# Tuning a minibinder against an Oscillospiraceae transcriptional repressor

The site on this transcriptional repressor from Oscillospiraceae posed a problem of mixed chemistry. Tyrosine and leucine side chains lay among lysines, arginine and glutamates, on a surface made of helices, short strands and loops. A binder had to cover the nonpolar groups while accommodating both signs of charge, and any polar group it buried would pay a price for giving up water.

Target sequence: MSGQNFSKKRQMILDTIRSTDTHPSAKWVYETLKEQIPDLSLGTVYRNINLFKEQGLIIPVATVDGEERIDGDTSAHAHFVCKECGCVYDVPATHAPISQETCALDGFCTHNTVLTYYGICGGCTEL

Starting binder, 65 residues: QNPLSRARYRAARAFIEARLEEARAEGSEELLFEIYRAIERMKEQGIISSEEMKELFAIVDKYDQ

Folding the sequences together gives this model.
Amino acid sequence: MSGQNFSKKRQMILDTIRSTDTHPSAKWVYETLKEQIPDLSLGTVYRNINLFKEQGLIIPVATVDGEERIDGDTSAHAHFVCKECGCVYDVPATHAPISQETCALDGFCTHNTVLTYYGICGGCTEL
Amino acid sequence: QNPLSRARYRAARAFIEARLEEARAEGSEELLFEIYRAIERMKEQGIISSEEMKELFAIVDKYDQ
């Protein structure tokens, strides 16, 4: 695989993750991009997603039905997972503040903090 | 290298290889998705290291060709 082609696919994967606030899975990213890149392999998608997580460019926020859901917005904020429909929503920091980036435990170094709520969203509650 | 972690990796690899034979026999892209997801979950659960995950991805990629 040429370095130029590899870099383009990598950028398209990242852009796709960042293009939505639905907190997609790797499967969704693959299926979405397959329309534009018919020779896209599952391995390319998974390798790049795991690279982005290692680099701190995306974060995992929940697992829904065995599939990891990811967020291209790495700013500190919370999420809500609806157990009925599987949607993952952002929770504004003003509603669920994440109090600090540093761990309160002596000698511990916090790299990330994740806060996720689980329940039934408004749409599913009305049903 | 921890002997328990090497045994754990060998078990994970054997499991993935067996699943690949099933996926190849059925010709199902959905089974390939399940295999990649299983590898990712094993990494998240600490069953395999990041390097071991890359190794398993490479095995699946080669098989998928």

Every structure and outcome described here was computed, and none was measured in an assay.

The starting minibinder met the target with its second and third helices. Helix 2 lay along the target's Lys27, Tyr30, Leu42 and Tyr46 and extended toward Glu67 and Glu68, while helix 3 faced the target's Arg47 and Asn50. All mutations were in the binder. Each variant was built on, and compared with, the best design up to that point, called the current lead.

## F33L

F33L was predicted to weaken binding. In helix 2 of the binder, Phe33 had rested against the target's Lys27, Tyr30 and Leu42, and with leucine there the complex could not be modelled with confidence. Leucine is nonpolar but smaller and not flat, so the patch probably needed the broad face of a ring. The starting design remained the current lead.

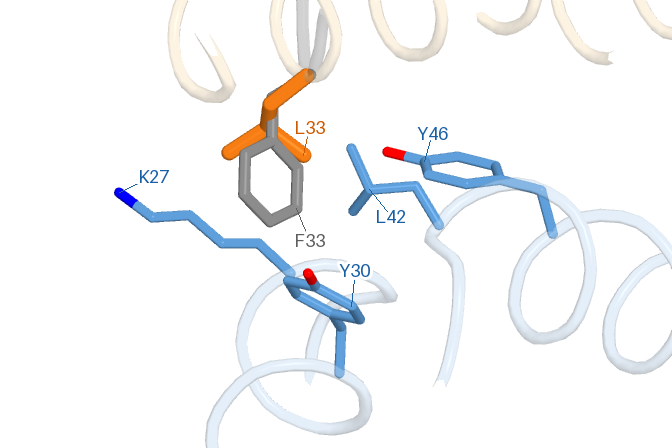
F33L beside target Lys27, Tyr30, Leu42 and Tyr46, with the old side chain gray, the new one orange and the target's residues blue. Here and below, any dashes link polar atoms that lie close in one sampled model; the description keeps to bonds found in a majority of the models.

## E44K

With E44K, predicted binding was essentially unchanged. The binder's Glu44, in helix 2, had sat near the target's Glu68, and lysine turned that pairing of negative charges into a salt bridge. Meanwhile, binder Phe33 traded contact with target Tyr30 for Glu67, and binder Arg41 lost its hydrogen bond to the backbone of target Gly66. These shifts may have offset the new bridge, and the mutation was not kept.

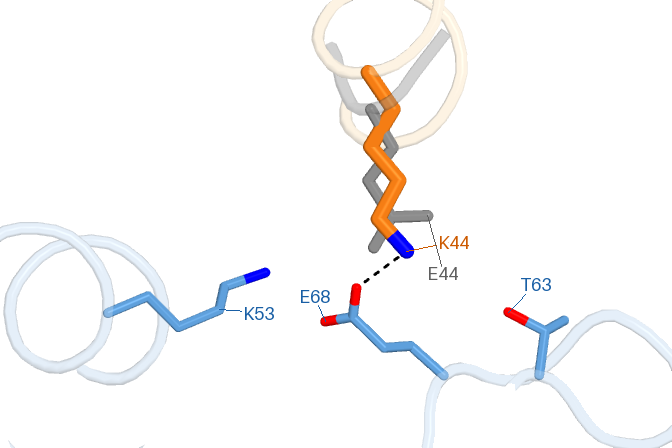
E44K with target Lys53, Thr63 and Glu68.

## F33V/F57H

The pair F33V/F57H weakened predicted binding and left the binder's placement uncertain. It removed both Phe33 and the helix 3 residue Phe57, which had lain against the target's Tyr46 and Arg47. Valine offers much less surface than phenylalanine, and histidine is smaller and more polar, so either could have been responsible. Both were discarded.

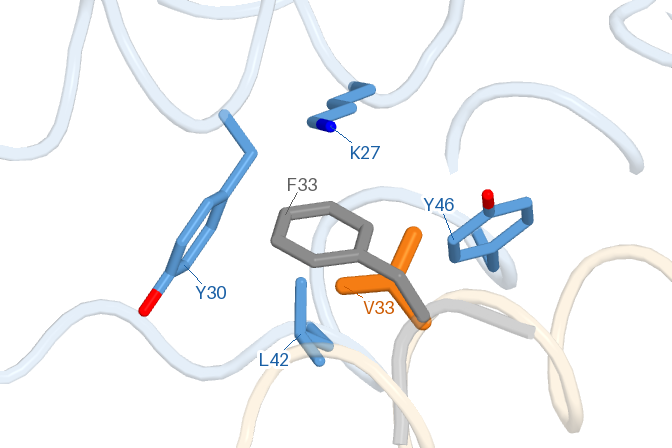
F33V, laid onto the earlier design's pose, with target Lys27, Tyr30, Leu42 and Tyr46.

## S50N

S50N made no appreciable difference to predicted binding. The binder's Ser50, in helix 3, had only grazed the target's Glu54, whereas the longer asparagine formed a hydrogen bond to it. Such a bond at the rim of an interface may do little more than replace one made with water. Serine was retained.

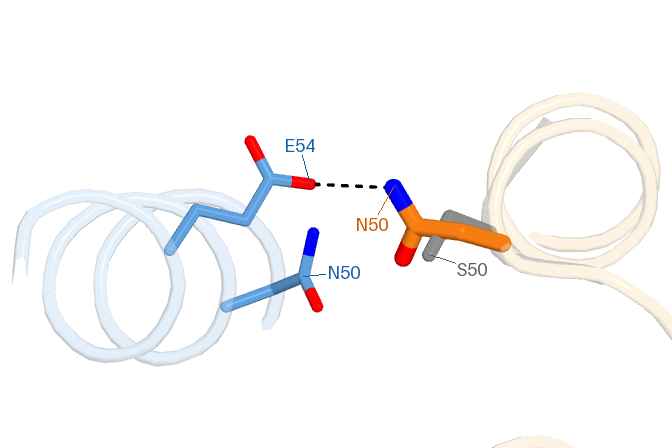
S50N with the target's Asn50 and Glu54.

## F33D

Binding was predicted to weaken with F33D, and no reliable arrangement of the complex emerged. Aspartate might in principle have paired with the target's Lys27, but it could not supply the nonpolar surface that Phe33 had offered to target Tyr30 and Leu42. Burying a carboxylate there would probably have been costly as well. Phe33 stayed.

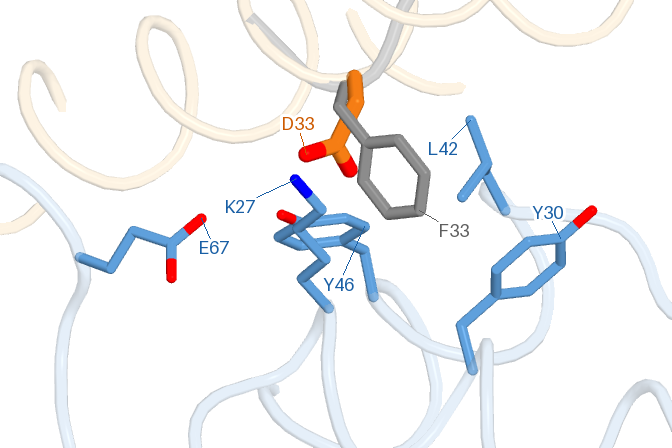
F33D, laid onto the earlier design's pose, with target Lys27, Tyr30, Leu42, Tyr46 and Glu67.

## L32Y

L32Y left predicted binding about where it was. The binder's Leu32, in helix 2, made only glancing contact with the target's Leu42, and tyrosine did no more. The hydrogen bond from binder Arg41 to target Gly66 also disappeared, without evident cost. Position 32 seemed too peripheral to make use of a ring, and the mutation was dropped.

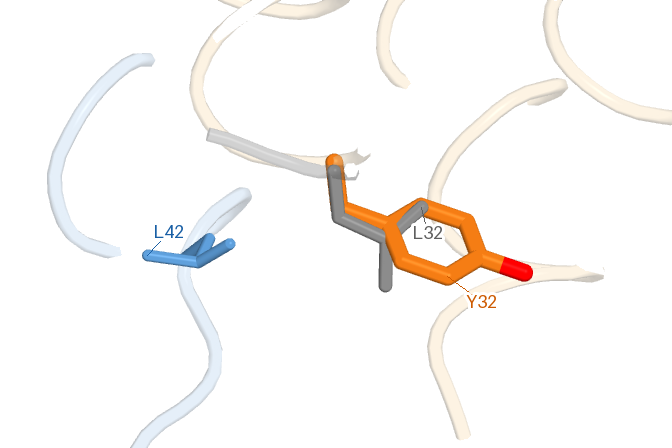
L32Y with target Leu42.

## R37K/E40R

Together, R37K and E40R were predicted to weaken binding. In helix 2, the binder's Arg37 had formed a salt bridge with target Glu67, while its Glu40 touched target Tyr46 and bridged to Lys53, though close to Glu68. The variant could not be placed confidently, so its contacts were unknown. Arginine at 40 may have been crowded or repelled by the target's Lys53, but the two effects could not be separated. Neither mutation was kept.

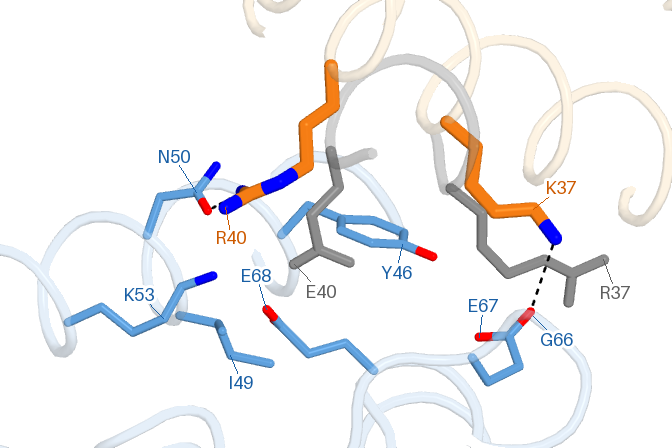
R37K/E40R with target Tyr46, Asn50, Lys53, Glu67 and Glu68.

## F33I/E44Y

F33I/E44Y also weakened binding in the prediction, again without a trustworthy model of the complex. Tyrosine removed the binder's negative charge near target Glu68, while isoleucine replaced the ring that had met target Lys27, Tyr30 and Leu42. The result fitted the earlier losses at position 33, although Tyr44 may have contributed. The current lead was unchanged.

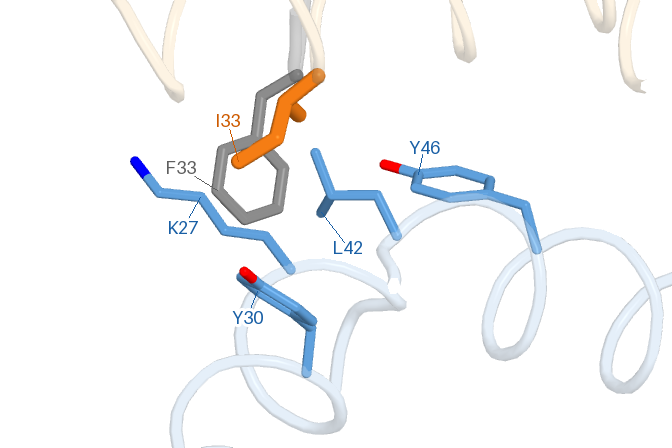
F33I with target Lys27, Tyr30, Leu42 and Tyr46.

## E30H/D61E

The combination E30H/D61E was neutral for predicted binding. In helix 2, histidine gave up the salt bridge from the binder's Glu30 to target Lys27 and found no lasting partner. In helix 3, glutamate preserved the bridge from Asp61 to target Arg47, and its longer side chain also reached target Gly43. A loss and a gain may have cancelled, or both may have been negligible. The pair was not adopted.

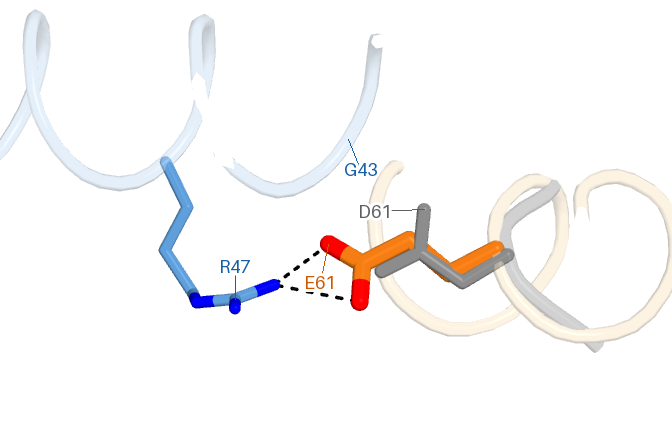
D61E with target Gly43 and Arg47.

## F57Y/D61P

F57Y/D61P was predicted to weaken binding, and the modelled complex became unreliable. Tyrosine added a hydroxyl to the ring that had faced target Tyr46 and Arg47. Proline removed the carboxylate that had paired with Arg47 and, lacking a backbone NH, may have distorted the binder's helix 3. Proline was the likelier cause on chemical grounds, but this variant alone could not show it. Both were set aside.

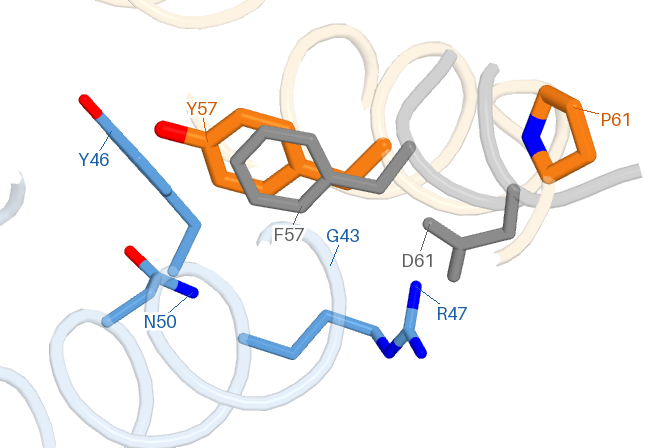
F57Y/D61P with target Gly43, Tyr46, Arg47 and Asn50.

## R37D

R37D was predicted to strengthen binding. The binder's Arg37 had lain against target Glu67 and formed a salt bridge with it. Aspartate instead touched the target's Tyr46 and made a hydrogen bond to it, despite bringing a negative charge near Glu67. A short side chain engaging the tyrosine was apparently worth more than a long, flexible one reaching for an ion pair. This variant became the current lead.

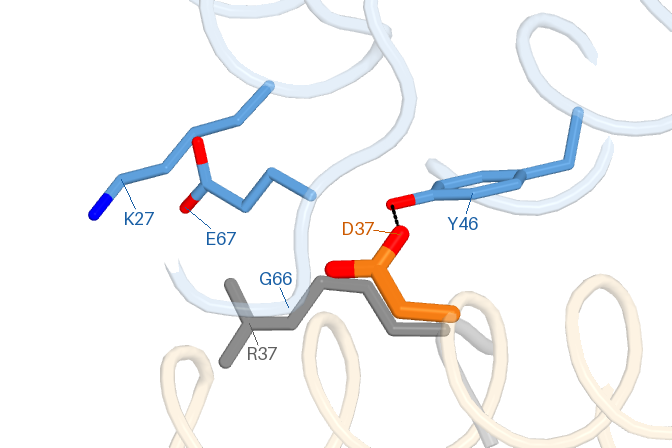
R37D with target Lys27, Tyr46, Gly66 and Glu67.

## E44Y/S50A

Predicted binding weakened with E44Y/S50A. Tyrosine removed the charge of the binder's Glu44 from the vicinity of target Glu68 but made no persistent contact of its own. Alanine, like the binder's Ser50 before it, merely brushed target Glu54. These contacts did not explain the loss, and neither mutation was carried forward.

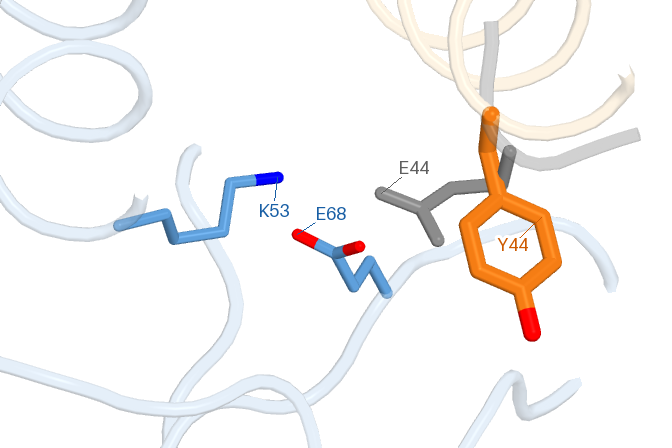
E44Y with target Lys53 and Glu68.

## Y36F/K54Q

Y36F/K54Q had no clear effect on predicted binding. In helix 2, phenylalanine kept the contacts of Tyr36 with target Leu42, Gly43 and Tyr46 but lost the hydroxyl's hydrogen bond to the Gly43 backbone. In helix 3, the binder's Lys54 had bridged to the target's Glu54, whereas glutamine leaned against target Arg47.

The binder's Asp61 also moved against target Gly43, gaining hydrogen bonds to its backbone and to target Ser41. That may have made up for the lost bonds, so the hydroxyl was not shown to be useless. The current lead stood.

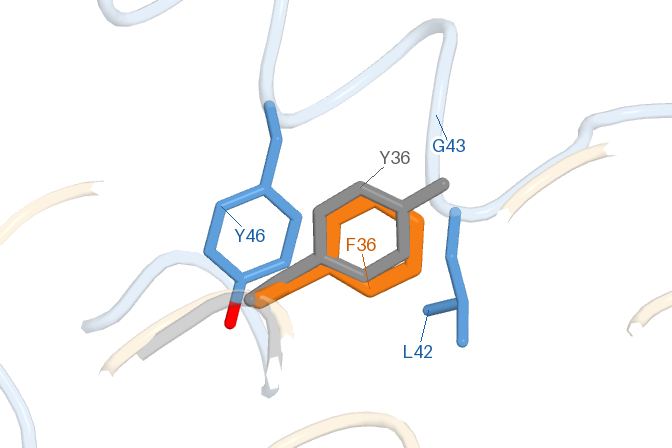
Y36F with target Leu42, Gly43 and Tyr46.

## E29I/D64E

The prediction for E29I/D64E was stronger binding. In helix 2, the binder's Glu29 had hydrogen bonded to the target's Tyr30, and isoleucine laid a nonpolar surface against that residue instead. Near the end of helix 3, Asp64 had scarcely reached target Ser41, Leu42 and Gly43, while the longer glutamate settled against Leu42. The binder's Glu30 also came near target Glu31, a potential repulsion.

Both mutations plausibly improved coverage of the target's Tyr30 and Leu42, though neither was tested alone. Both joined R37D in the current lead.

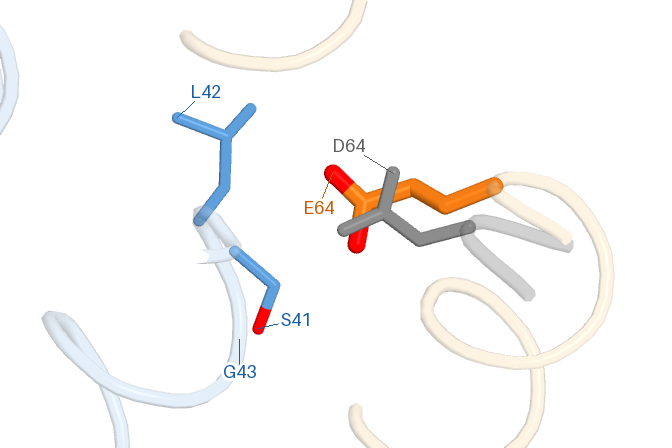
D64E with target Ser41, Leu42 and Gly43.

## E40V

On its own, E40V strengthened predicted binding. In the current lead, the binder's Glu40 touched target Tyr46, hydrogen bonded to target Asn50 and bridged to target Lys53, but it lay close to the similarly charged Glu68. Valine gave up those polar bonds and fitted against Tyr46 and Glu68. Binder Arg41 moved against target Gly66, and binder Ser50 lost a hydrogen bond to target Glu54.

The likely explanation was that a compact nonpolar group covered the tyrosine without burying a charge or repelling Glu68. That reading also fitted the earlier loss in the variant containing Arg40. Val40 was carried forward.

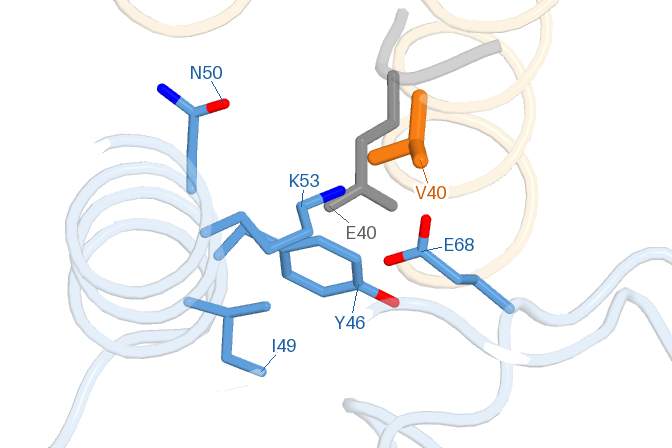
E40V with target Tyr46, Ile49, Asn50, Lys53 and Glu68.

## D37N/E64R

D37N/E64R was predicted to weaken binding. Asparagine preserved both the contact and the hydrogen bond that binder Asp37 made with target Tyr46, and it removed the negative charge near target Glu67. The binder's Glu64 had been touching target Leu42 and accepting hydrogen bonds from the Leu42 and Gly43 backbone, and arginine lost all of this.

An arginine side chain cannot accept such bonds, which pointed to position 64, although a cost from Asn37 could not be excluded. Asp37 and Glu64 were retained.

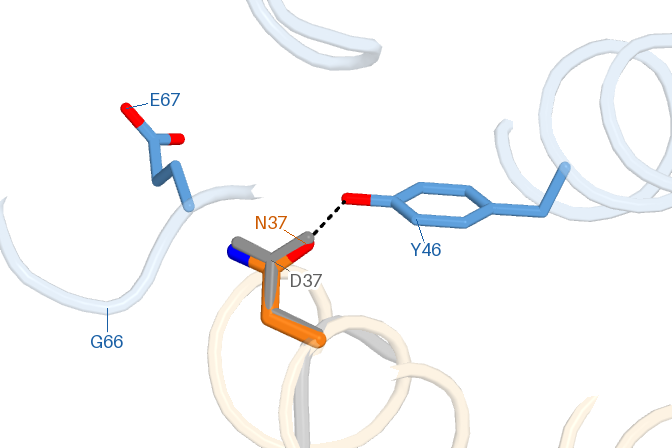
D37N with target Tyr46, Gly66 and Glu67.

## F57Y

F57Y alone left predicted binding much the same. The binder's Phe57 lay against target Tyr46 in the current lead, and tyrosine kept that contact while also touching target Arg47. Tolerance of the hydroxyl supported the suspicion that proline had caused the F57Y/D61P loss, although the surrounding design had since changed. Phe57 stayed.

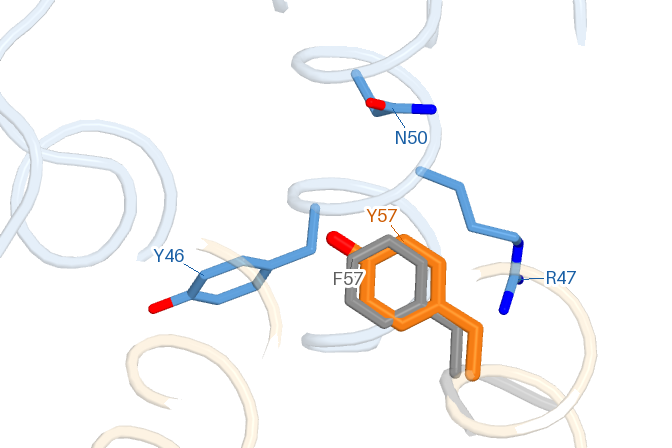
F57Y with target Tyr46, Arg47 and Asn50.

## N2S/D61E

With N2S/D61E, binding was predicted to strengthen. The binder's position 2, in a loop, had no lasting contact with the target as either asparagine or serine. Glu61 again kept the salt bridge to target Arg47 and added contact with Gly43, while binder Glu44 lost a bridge to target Lys53.

The extra reach of glutamate was the more visible explanation, and E30H might have masked it earlier. However, D61E was never tested alone, and an indirect effect of Ser2 remained possible. Both mutations entered the current lead.

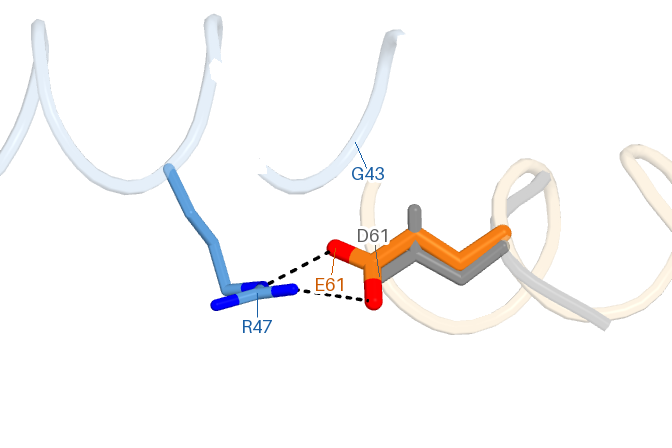
D61E with target Gly43 and Arg47.

## E30A/R41Y

E30A/R41Y produced little change in predicted binding. Alanine removed both the attraction of binder Glu30 to target Lys27 and its repulsion from target Glu31. Tyrosine lost the contact and backbone hydrogen bond that binder Arg41 had made with target Gly66. Neither new residue engaged the target consistently, but binder Glu44 regained its bridge to target Lys53, and binder Ser50 its hydrogen bond to target Glu54. These outer polar contacts appeared interchangeable, and the variant was not adopted.

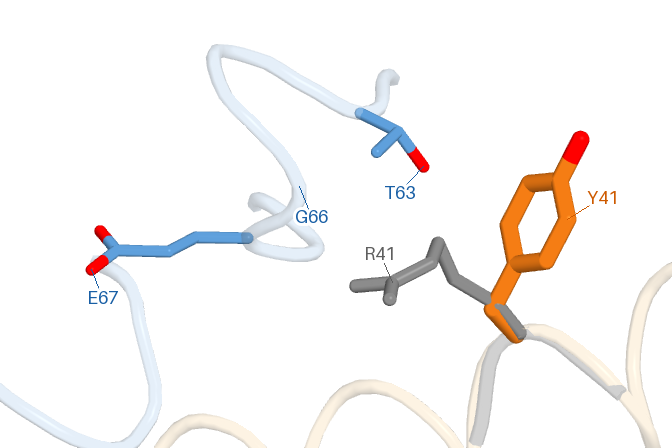
R41Y with target Thr63, Gly66 and Glu67.

## The resulting design

The best design overall carried N2S/E29I/R37D/E40V/D61E/D64E. It was predicted to bind far more strongly than the starting design, and its interface was modelled with confidence.

Final binder: QSPLSRARYRAARAFIEARLEEARAEGSIELLFEIYDAIVRMKEQGIISSEEMKELFAIVEKYEQ

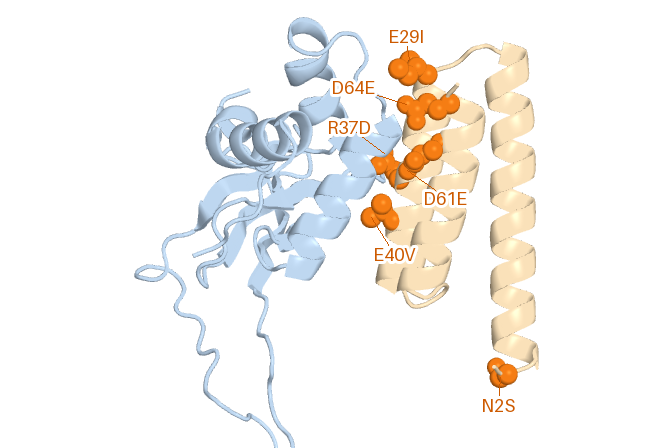
The whole final complex, with the target pale blue, the binder pale orange and the side chains that differ from the start shown as orange spheres.

## What the predictions favored at this site

The predictions favored a nonpolar core over the target's Tyr30, Leu42 and Tyr46. The binder's Phe33 touched all three in the final design, and every variant that replaced it fared worse. Aromatic rings at binder positions 36 and 57 flanked target Tyr46, with either phenylalanine or tyrosine tolerated. A compact nonpolar valine at 40 and a short hydrogen-bonding aspartate at 37 each improved the predicted fit around that same tyrosine.

Support for the other positions came from paired mutations and was less certain. It favored isoleucine at binder position 29 against target Tyr30, glutamate at 61 to reach target Arg47 and Gly43, and glutamate at 64 to accept hydrogen bonds from the target's Leu42 and Gly43 backbone. The substitutions tried at binder positions 30, 32, 41, 44, 50 and 54 brought no evident gain.

The predictions argued most clearly against a smaller or charged residue at binder position 33. More tentatively, they disfavored a long charged side chain at 40, proline at 61, arginine at 64 and tyrosine at 44. Salt bridges alone were a poor guide, since adding one brought no gain and two favorable single mutations each gave one up. The predictions instead favored side chains that fitted closely around the target's tyrosines and leucine, with polar groups placed to meet the Tyr46 hydroxyl and the exposed backbone.